# Designing a minibinder against a PAS domain-containing protein

The target was a PAS domain-containing protein from Rhodospirillales.

Target sequence: MTDETLVLRHPKLLSLYAFWLEQCAGAPLPLASALNPAELRPWLGNLLIMDVVRGADFVYSYYGQSFSDSFGEDRVGQSIARLPEGQSDILRAEYDTVRSEIKPVARVYTADFDGVPSTWERLVLPLSEDGATVGKLLVGAYKLDRPHPIGMGTPRPV

Starting minibinder: MKRPLTFGEQLQDEQDAQHAAEDPEAKREYLLNRAYRGMPGRRVRVTYSNGRVYYFWFYSPEY

A model of the two together, with the target as the first chain:
């Protein structure tokens, strides 16, 4: 698979990806129940968990403190459908790709909806509850040190 | 017989433990039970020693 190499910029996301690969232990998809929550401590404030609901919806089930701090809202319990339509559509497509293809995705985004843009890098990692299908997404996101060159003044969803 | 914590609830407990270790004077208040955004659980308010306040949702059954 010639395009399996993720391009990740943030060192925390590089280490999170390495951790996820270790949890796979050669399988394509690790069990969420096999992950030790204490081992996620290095990333906890910058993690969120999406639960796959009814095979098609995504609901926040954990929302790290850095996101509550940055966006002024704790989203646990919300569907991504409650996001503004342009944002929810982009996230749904990305999460559906990860779910259906059973492979990680990473992107750089500008998150700005209160007039102050910031650039984030997001890594989306699939997890299973049954060993065969994606039941959860482990999502890590970190601010980048400097503006991403693609979008000064062009908001992108988070 | 109480239900097992979900993965998200386990991560919330780990984040709470991390915050408690970083600020042992932080105070945690378990607010009254309510359905929050359609999910059963408890709202938790954490006040750190520097006065910062965070609100979390804790998906644990009451015991």
């Amino acid at each position: 698979m010639t395009d399996e190499t993720l391009v990740l910029r943030h060192p925390k996301l590089l280490s999170l990806y390495a951790f996820w690969l270790e949890q796979c232990a050669g399988a394509p998809l690790p069990l969420a129940s096999a992950l030790n929550p204490a081992e996620l401590r290095p990333w906890l404030g910058n993690l969120l968990i999406m639960d796959v609901v009814r095979g098609a919806d995504f609901v926040y089930s954990y929302y790290g403190q850095s996101f509550s701090d940055s966006f002024g809202e704790d989203r646990v319990g919300q569907s991504i459908a409650r996001l503004p339509e342009g944002q929810s559509d982009i996230l749904r497509a990305e999460y559906d790709t990860v779910r259906s293809e059973i492979k990680p995705v990473a992107r750089v985004y500008t998150a700005d909806f209160d007039g102050v843009p910031s650039t984030w890098e997001r890594l989306v990692l699939p997890l299973s509850e049954d060993g065969a299908t994606v039941g959860k997404l482990l999502v890590g996101a970190y601010k980048l040190d400097r503006p991403h060159p693609i979008g000064m003044g062009t908001p992108r969803p988070v | 017989m109480k239900r097992p914590l979900t993965f998200g609830e386990q991560l919330q407990d780990e984040q709470d433990a991390q915050h408690a270790a970083e600020d042992p004077e932080a105070k945690r208040e378990y607010l009254l039970n309510r359905a929050y955004r359609g999910m059963p659980g408890r709202r938790v308010r954490v006040t750190y020693s520097n006065g910062r306040v965070y609100y979390f949702w804790f998906y644990s059954p009451e015991y």

Every structure here was generated by a model, and every effect on binding was predicted from those structures rather than measured.

## 1. E14A + E29A + A35E + P61R

Predicted affinity rose with E14A + E29A + A35E + P61R, and this variant became the working design. In the binder's first helix, Glu14 had rested against target Pro37 and Ala38 and formed a salt bridge with Arg41; alanine only grazed Pro37 and Leu44. The other changed positions had no lasting contact before or after.

The binder also shifted. Its Tyr54 left target Gln65, its Val53 gained a backbone hydrogen bond to that residue, and its Tyr55 met target Asp74. A smaller residue 14 may have allowed this, but none of the four changes was tested alone.

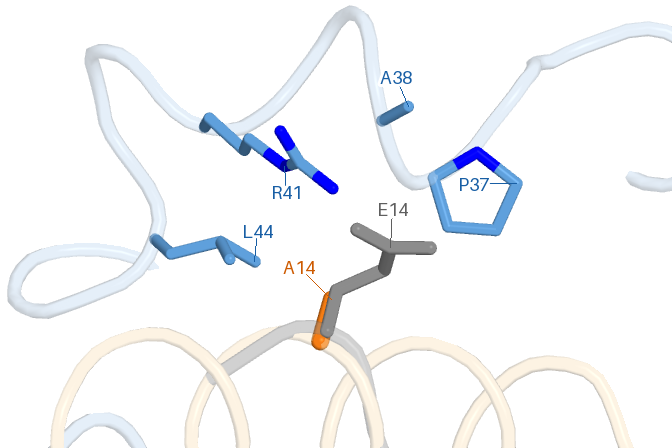
E14A beside target Pro37, Ala38, Arg41 and Leu44, with the old side chain gray, the new one orange and target residues blue. Throughout, dashed lines are the polar contacts of just the one model drawn; the text goes by what most predictions agree on, which may be fewer bonds.

## 2. L11E + A14F

The pair L11E + A14F ranked far worse, and the binder could no longer be placed reliably. Its Leu11 had nestled among target Pro37, Leu40, Leu44, Ile49 and Tyr62. Burying a charge in such a hydrophobic patch was probably costly, although the bulky phenylalanine one helical turn away may also have interfered.

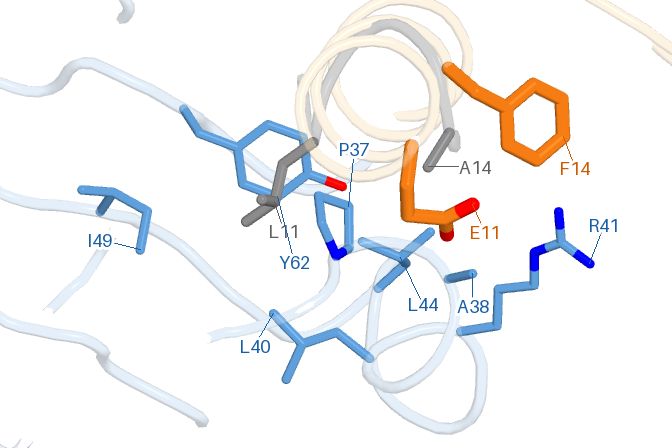
L11E + A14F laid onto the earlier pose, near target Pro37, Leu40, Leu44, Ile49 and Tyr62.

## 3. A14R + Y55S

With A14R + Y55S, predicted affinity fell sharply, and no dependable arrangement emerged. Tyr55, on the binder's second strand, had lain against target Ser68 and Asp74 and hydrogen-bonded to the Asp74 backbone. Serine was probably too short to replace it, while arginine at binder position 14 may have crowded target Pro37 and Leu44.

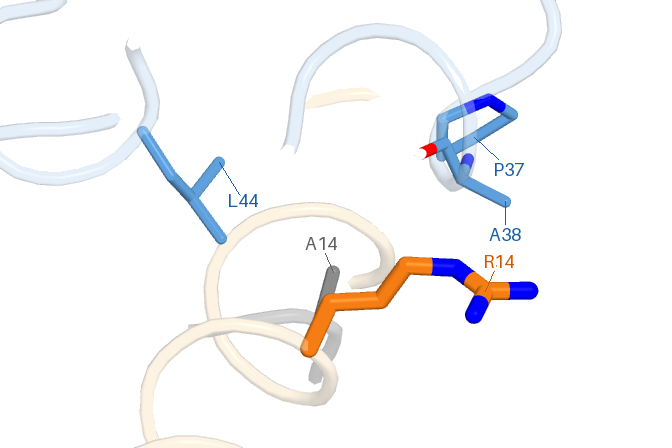
A14R with target Pro37, Ala38 and Leu44.

## 4. G8A + H19A + V53I + Y55W

Together, G8A + H19A + V53I + Y55W were predicted to be deleterious. In the binder's first helix, Ala8 settled against target Ser61, but Ala19 lost the histidine's contact with Gln65. On the second strand, Ile53 kept the backbone bond to target Gln65, while Trp55 touched target Glu73 and Asp74 without tyrosine's hydrogen bond. The losses may have outweighed the new packing.

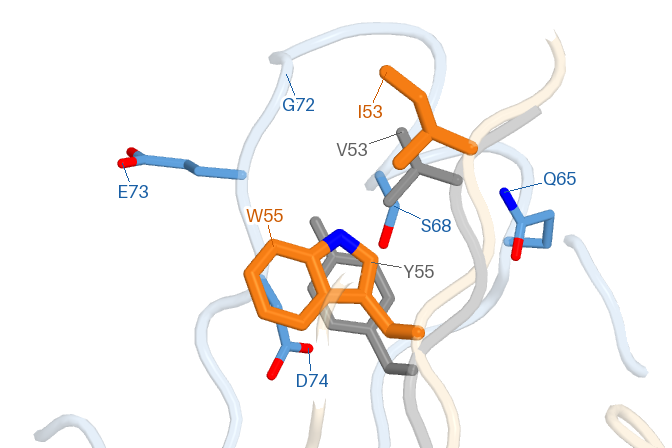
Y55W + V53I near target Gln65, Ser68, Glu73 and Asp74.

## 5. F7L

On its own, F7L was predicted to be neutral, and it was not kept. Like phenylalanine, leucine at this first-helix position contacted target Leu35 and Ile49, though it missed Lys136. Elsewhere, some contacts came and others went. The result suggested that hydrophobic bulk mattered more here than an aromatic ring.

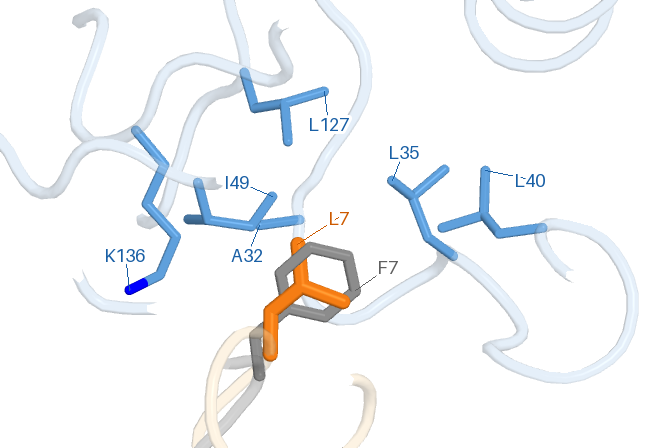
F7L among target residues including Leu35, Ile49 and Lys136.

## 6. G41A

Predicted affinity was much higher with G41A, which joined the working design. Neither residue at this position in the binder's first strand held a contact with the target. Elsewhere, binder Arg43, Tyr54 and Tyr55 gained packing against target Asp74, Gln65 and Glu73, respectively, while binder Arg52 lost its salt bridge to Asp69. Alanine allows fewer backbone conformations than glycine, so it may have steadied the strands.

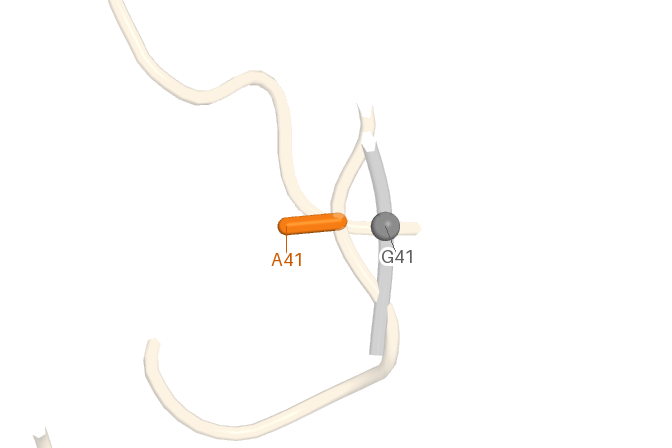
G41A, with no target residue close enough to be drawn.

## 7. R43P

The single change R43P was predicted to be strongly deleterious. From the binder's first strand, Arg43 had stretched along target Asp74 and Val76 and paired its charge with Asp74. Proline merely brushed that aspartate, and the return of binder Arg52's salt bridge to Asp69 did not compensate. Losing reach and charge probably hurt, and proline, which lacks a backbone amide hydrogen, may also have disturbed the strand.

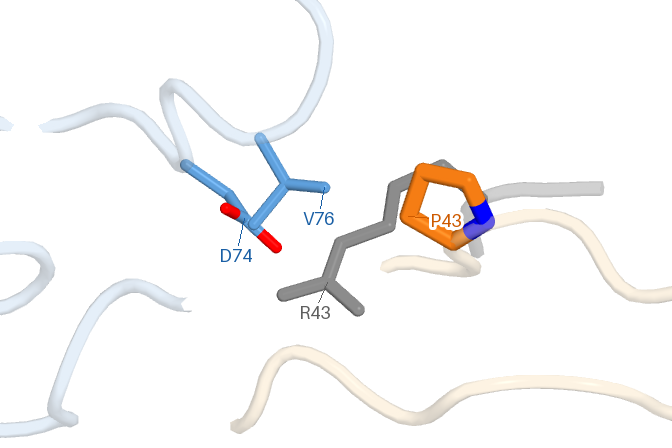
R43P beside target Asp74 and Val76.

## 8. K27R

K27R left predicted affinity essentially unchanged, so the working design kept its lysine. This position lay in the binder's second helix, where neither side chain engaged the target. The exchange preserved the positive charge, and no contacts were gained or lost.

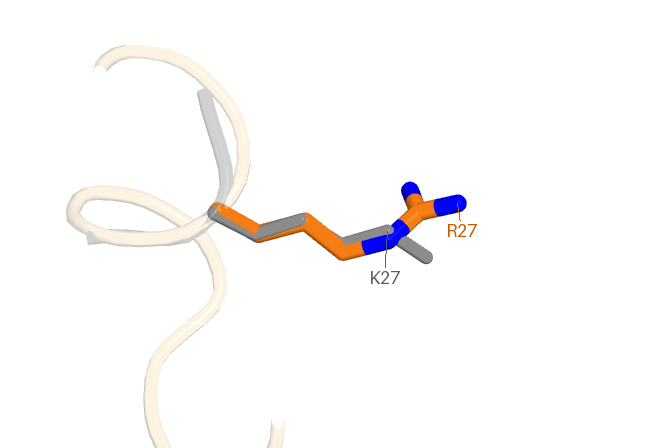
K27R, with no target residue near enough to show.

## 9. F58K

F58K ranked far worse. Position 58, on the binder's second strand, made no sustained target contact with either side chain. Yet binder Arg43 lost both its packing and its salt bridge with target Asp74, even as binder His19 gained a hydrogen bond to Gln65 and binder Arg37 reached Gly77 and Gln78. The effect seemed indirect, perhaps passing through the binder's own fold.

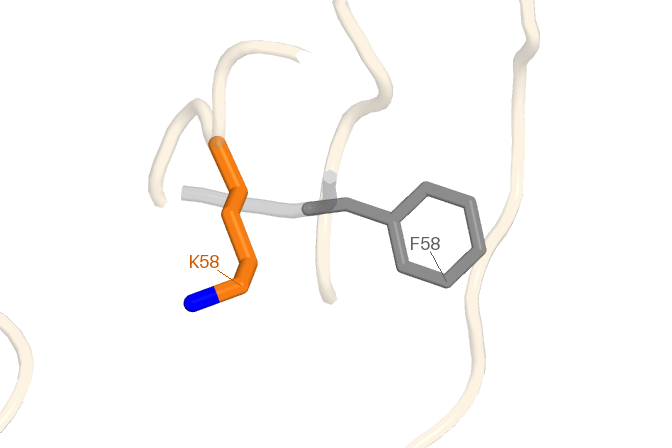
F58K, with the old binder laid onto the new pose and no target residue within drawing range.

## 10. K2R + F58K

Predicted affinity was much lower for K2R + F58K. Neither position 58 nor position 2, in the binder's opening loop, engaged the target. Some contacts formed elsewhere, but binder Arg43 stopped packing against target Asp74 and Val76, and binder Val53 lost its backbone bond to Gln65. Since F58K alone had fared similarly, it was the likelier cause.

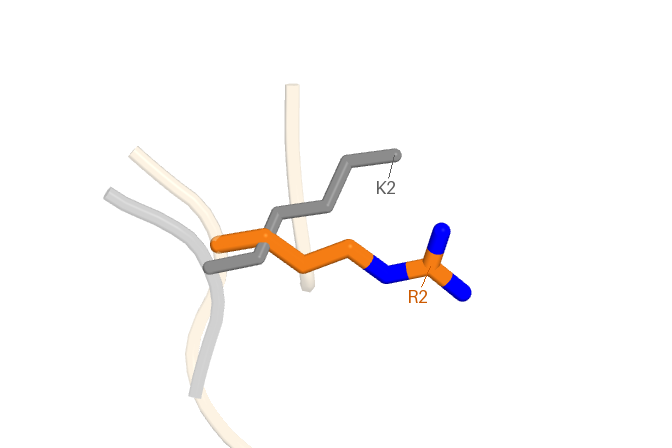
K2R, with no target residue close enough to appear.

## 11. R42K + F56Y

R42K + F56Y brought a steep fall in predicted affinity, leaving the binder's placement uncertain. Both changes were chemically mild, and neither Arg42 on the binder's first strand nor Phe56 on its second had been in regular contact with the target. The contacts did not explain this result.

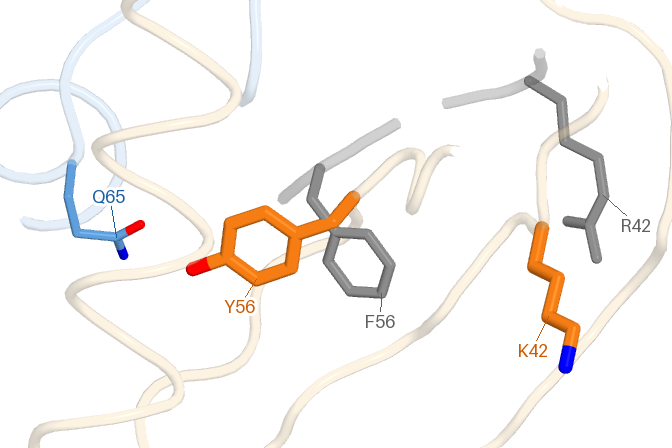
R42K + F56Y laid onto the earlier pose, with target Gln65.

## 12. Y55K

Under Y55K, predicted affinity fell a long way. The binder's tyrosine had spanned target Ser68, Glu73 and Asp74, whereas lysine contacted only Ser68, adding a hydrogen bond to its backbone. A positive charge might have looked attractive near two acidic residues, but it paired with neither. This surface appeared to prefer tyrosine's broad ring.

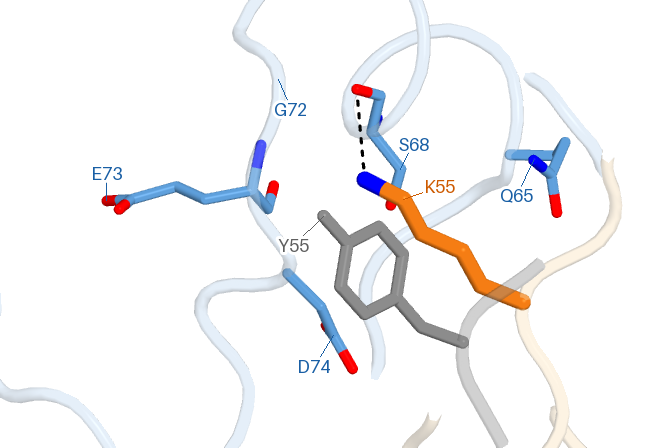
Y55K near target Ser68, Glu73 and Asp74.

## 13. A14I

A14I ranked far worse and yielded no trustworthy pose. Binder Ala14 had only skimmed target Pro37 and Leu44, but that light contact did not necessarily mean spare room. Isoleucine branches close to the backbone and favors helices less than alanine does, so it may have kept the first helix from seating properly.

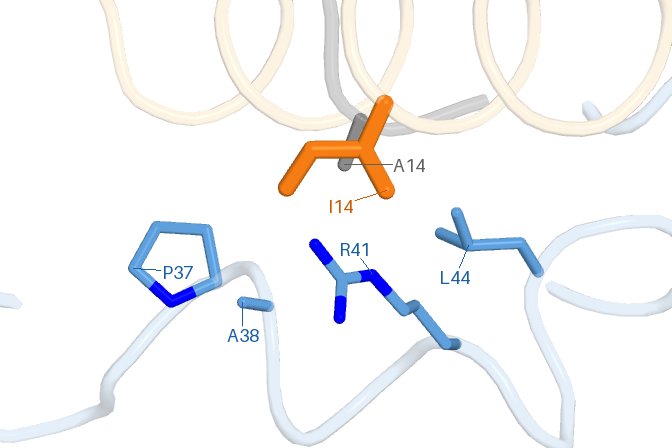
A14I with target Pro37, Ala38, Arg41 and Leu44.

## 14. K27R + F58K

The combination K27R + F58K was predicted to be beneficial, and both changes entered the working design. Neither position held a target contact, and the only difference at the interface was that binder Tyr54 loosened from target Gln65, which did not explain the gain. On this same background, K27R alone had ranked about level and F58K alone far worse, so their predicted effects were not additive.

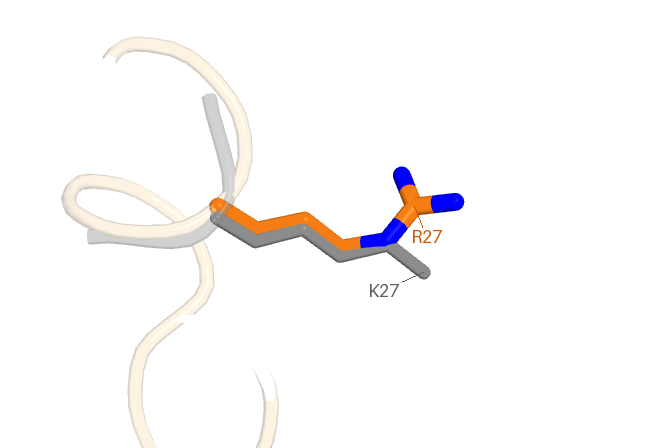
K27R, with no target residue in drawing range.

## 15. L11R

L11R was predicted to be highly deleterious, with no reliable placement of the binder. It put a charged group where the binder's leucine had met target Pro37, Leu40, Leu44, Ile49 and Tyr62. Unlike the earlier glutamate, this change came alone, giving firmer grounds to infer that the patch needed a nonpolar partner.

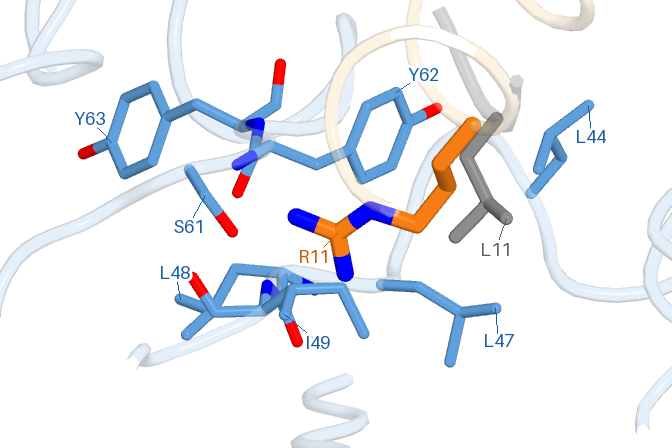
L11R laid onto the earlier pose, near target Leu44, Leu47, Ile49 and Tyr62.

## 16. Q12F + H19D + R43W + Y54F

The variant Q12F + H19D + R43W + Y54F ranked far worse, and its position on the target was unresolved. Binder Gln12 had contacted target Tyr62, while binder His19 and, faintly, Tyr54 had touched Gln65. Tryptophan could not reproduce binder Arg43's salt bridge to target Asp74. That was a plausible cause, given R43P, but any of the four changes could have contributed.

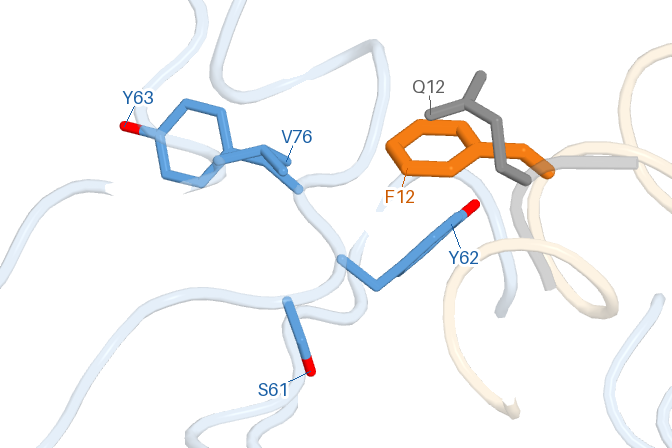
Q12F beside target Ser61, Tyr62, Tyr63 and Val76.

## 17. A14E + E35P + A41G + K58V

Predicted affinity was far lower with A14E + E35P + A41G + K58V. Binder Glu14 recovered its contacts with target Pro37 and Ala38 and its salt bridge to Arg41, while binder Trp57 lost touch with target Val76. The other changed positions stayed off the interface. However, A41G undid an earlier large gain, and proline may have disrupted the second helix. The restored salt bridge was not enough to carry the set.

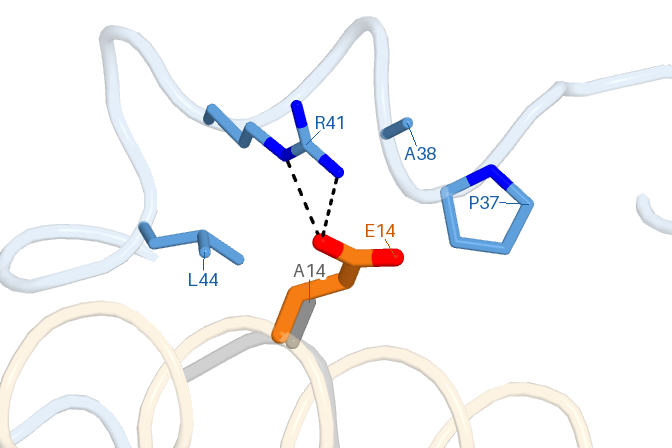
A14E near target Pro37, Ala38, Arg41 and Leu44.

## 18. L11M + Q15W

L11M + Q15W ranked about level with the working design and was not adopted. Binder Met11 kept all of leucine's partners and added target Leu47. Binder Trp15 leaned on target Leu44 and Gln65, but gave up glutamine's hydrogen bonds to Tyr62 and the Gln65 backbone. Extra hydrophobic contact may have offset the lost polar bonds, though the two changes were never separated.

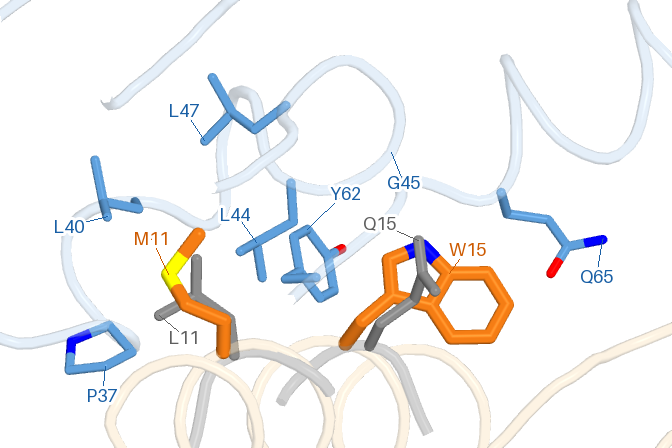
L11M + Q15W among target Pro37, Leu40, Leu44, Leu47, Tyr62 and Gln65.

## What the predictions favored

The best design was variant 14, which carried E14A + K27R + E29A + A35E + G41A + F58K + P61R. It ranked far better than the start, and its interface was predicted with confidence.

Final minibinder: MKRPLTFGEQLQDAQDAQHAAEDPEARRAYLLNREYRGMPARRVRVTYSNGRVYYFWKYSREY

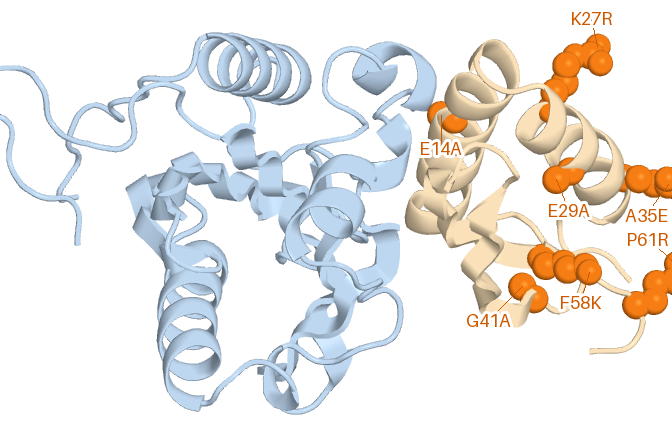
The whole final complex, with the target pale blue, the binder pale orange and side chains that differ from the start as orange spheres.

Along the binder's first helix, the predictions favored hydrophobic side chains at positions 7 and 11. Phenylalanine or leucine at 7 covered target Leu35 and Ile49, while Leu11 occupied the patch around target Leu40, Leu44 and Tyr62; methionine was tolerated there alongside Q15W. Binder Gln15 supplied hydrogen bonds to target Tyr62 and Gln65, with supporting packing from binder Gln10, Gln12 and His19. The best designs kept a small alanine at 14.

On the binder's strands, the predictions favored a long, positive Arg43 against target Asp74 and an aromatic Tyr55 across target Ser68, Glu73 and Asp74. Binder Val53 added a backbone bond to target Gln65, and binder Trp57 covered target Val76. Away from the interface, the binder ranked better with Ala41, and with Lys58 only when Arg27 accompanied it.

The predictions argued against a charge at binder position 11, a larger residue at 14, glycine at 41, proline at 43, and trading the ring of Tyr55 for lysine.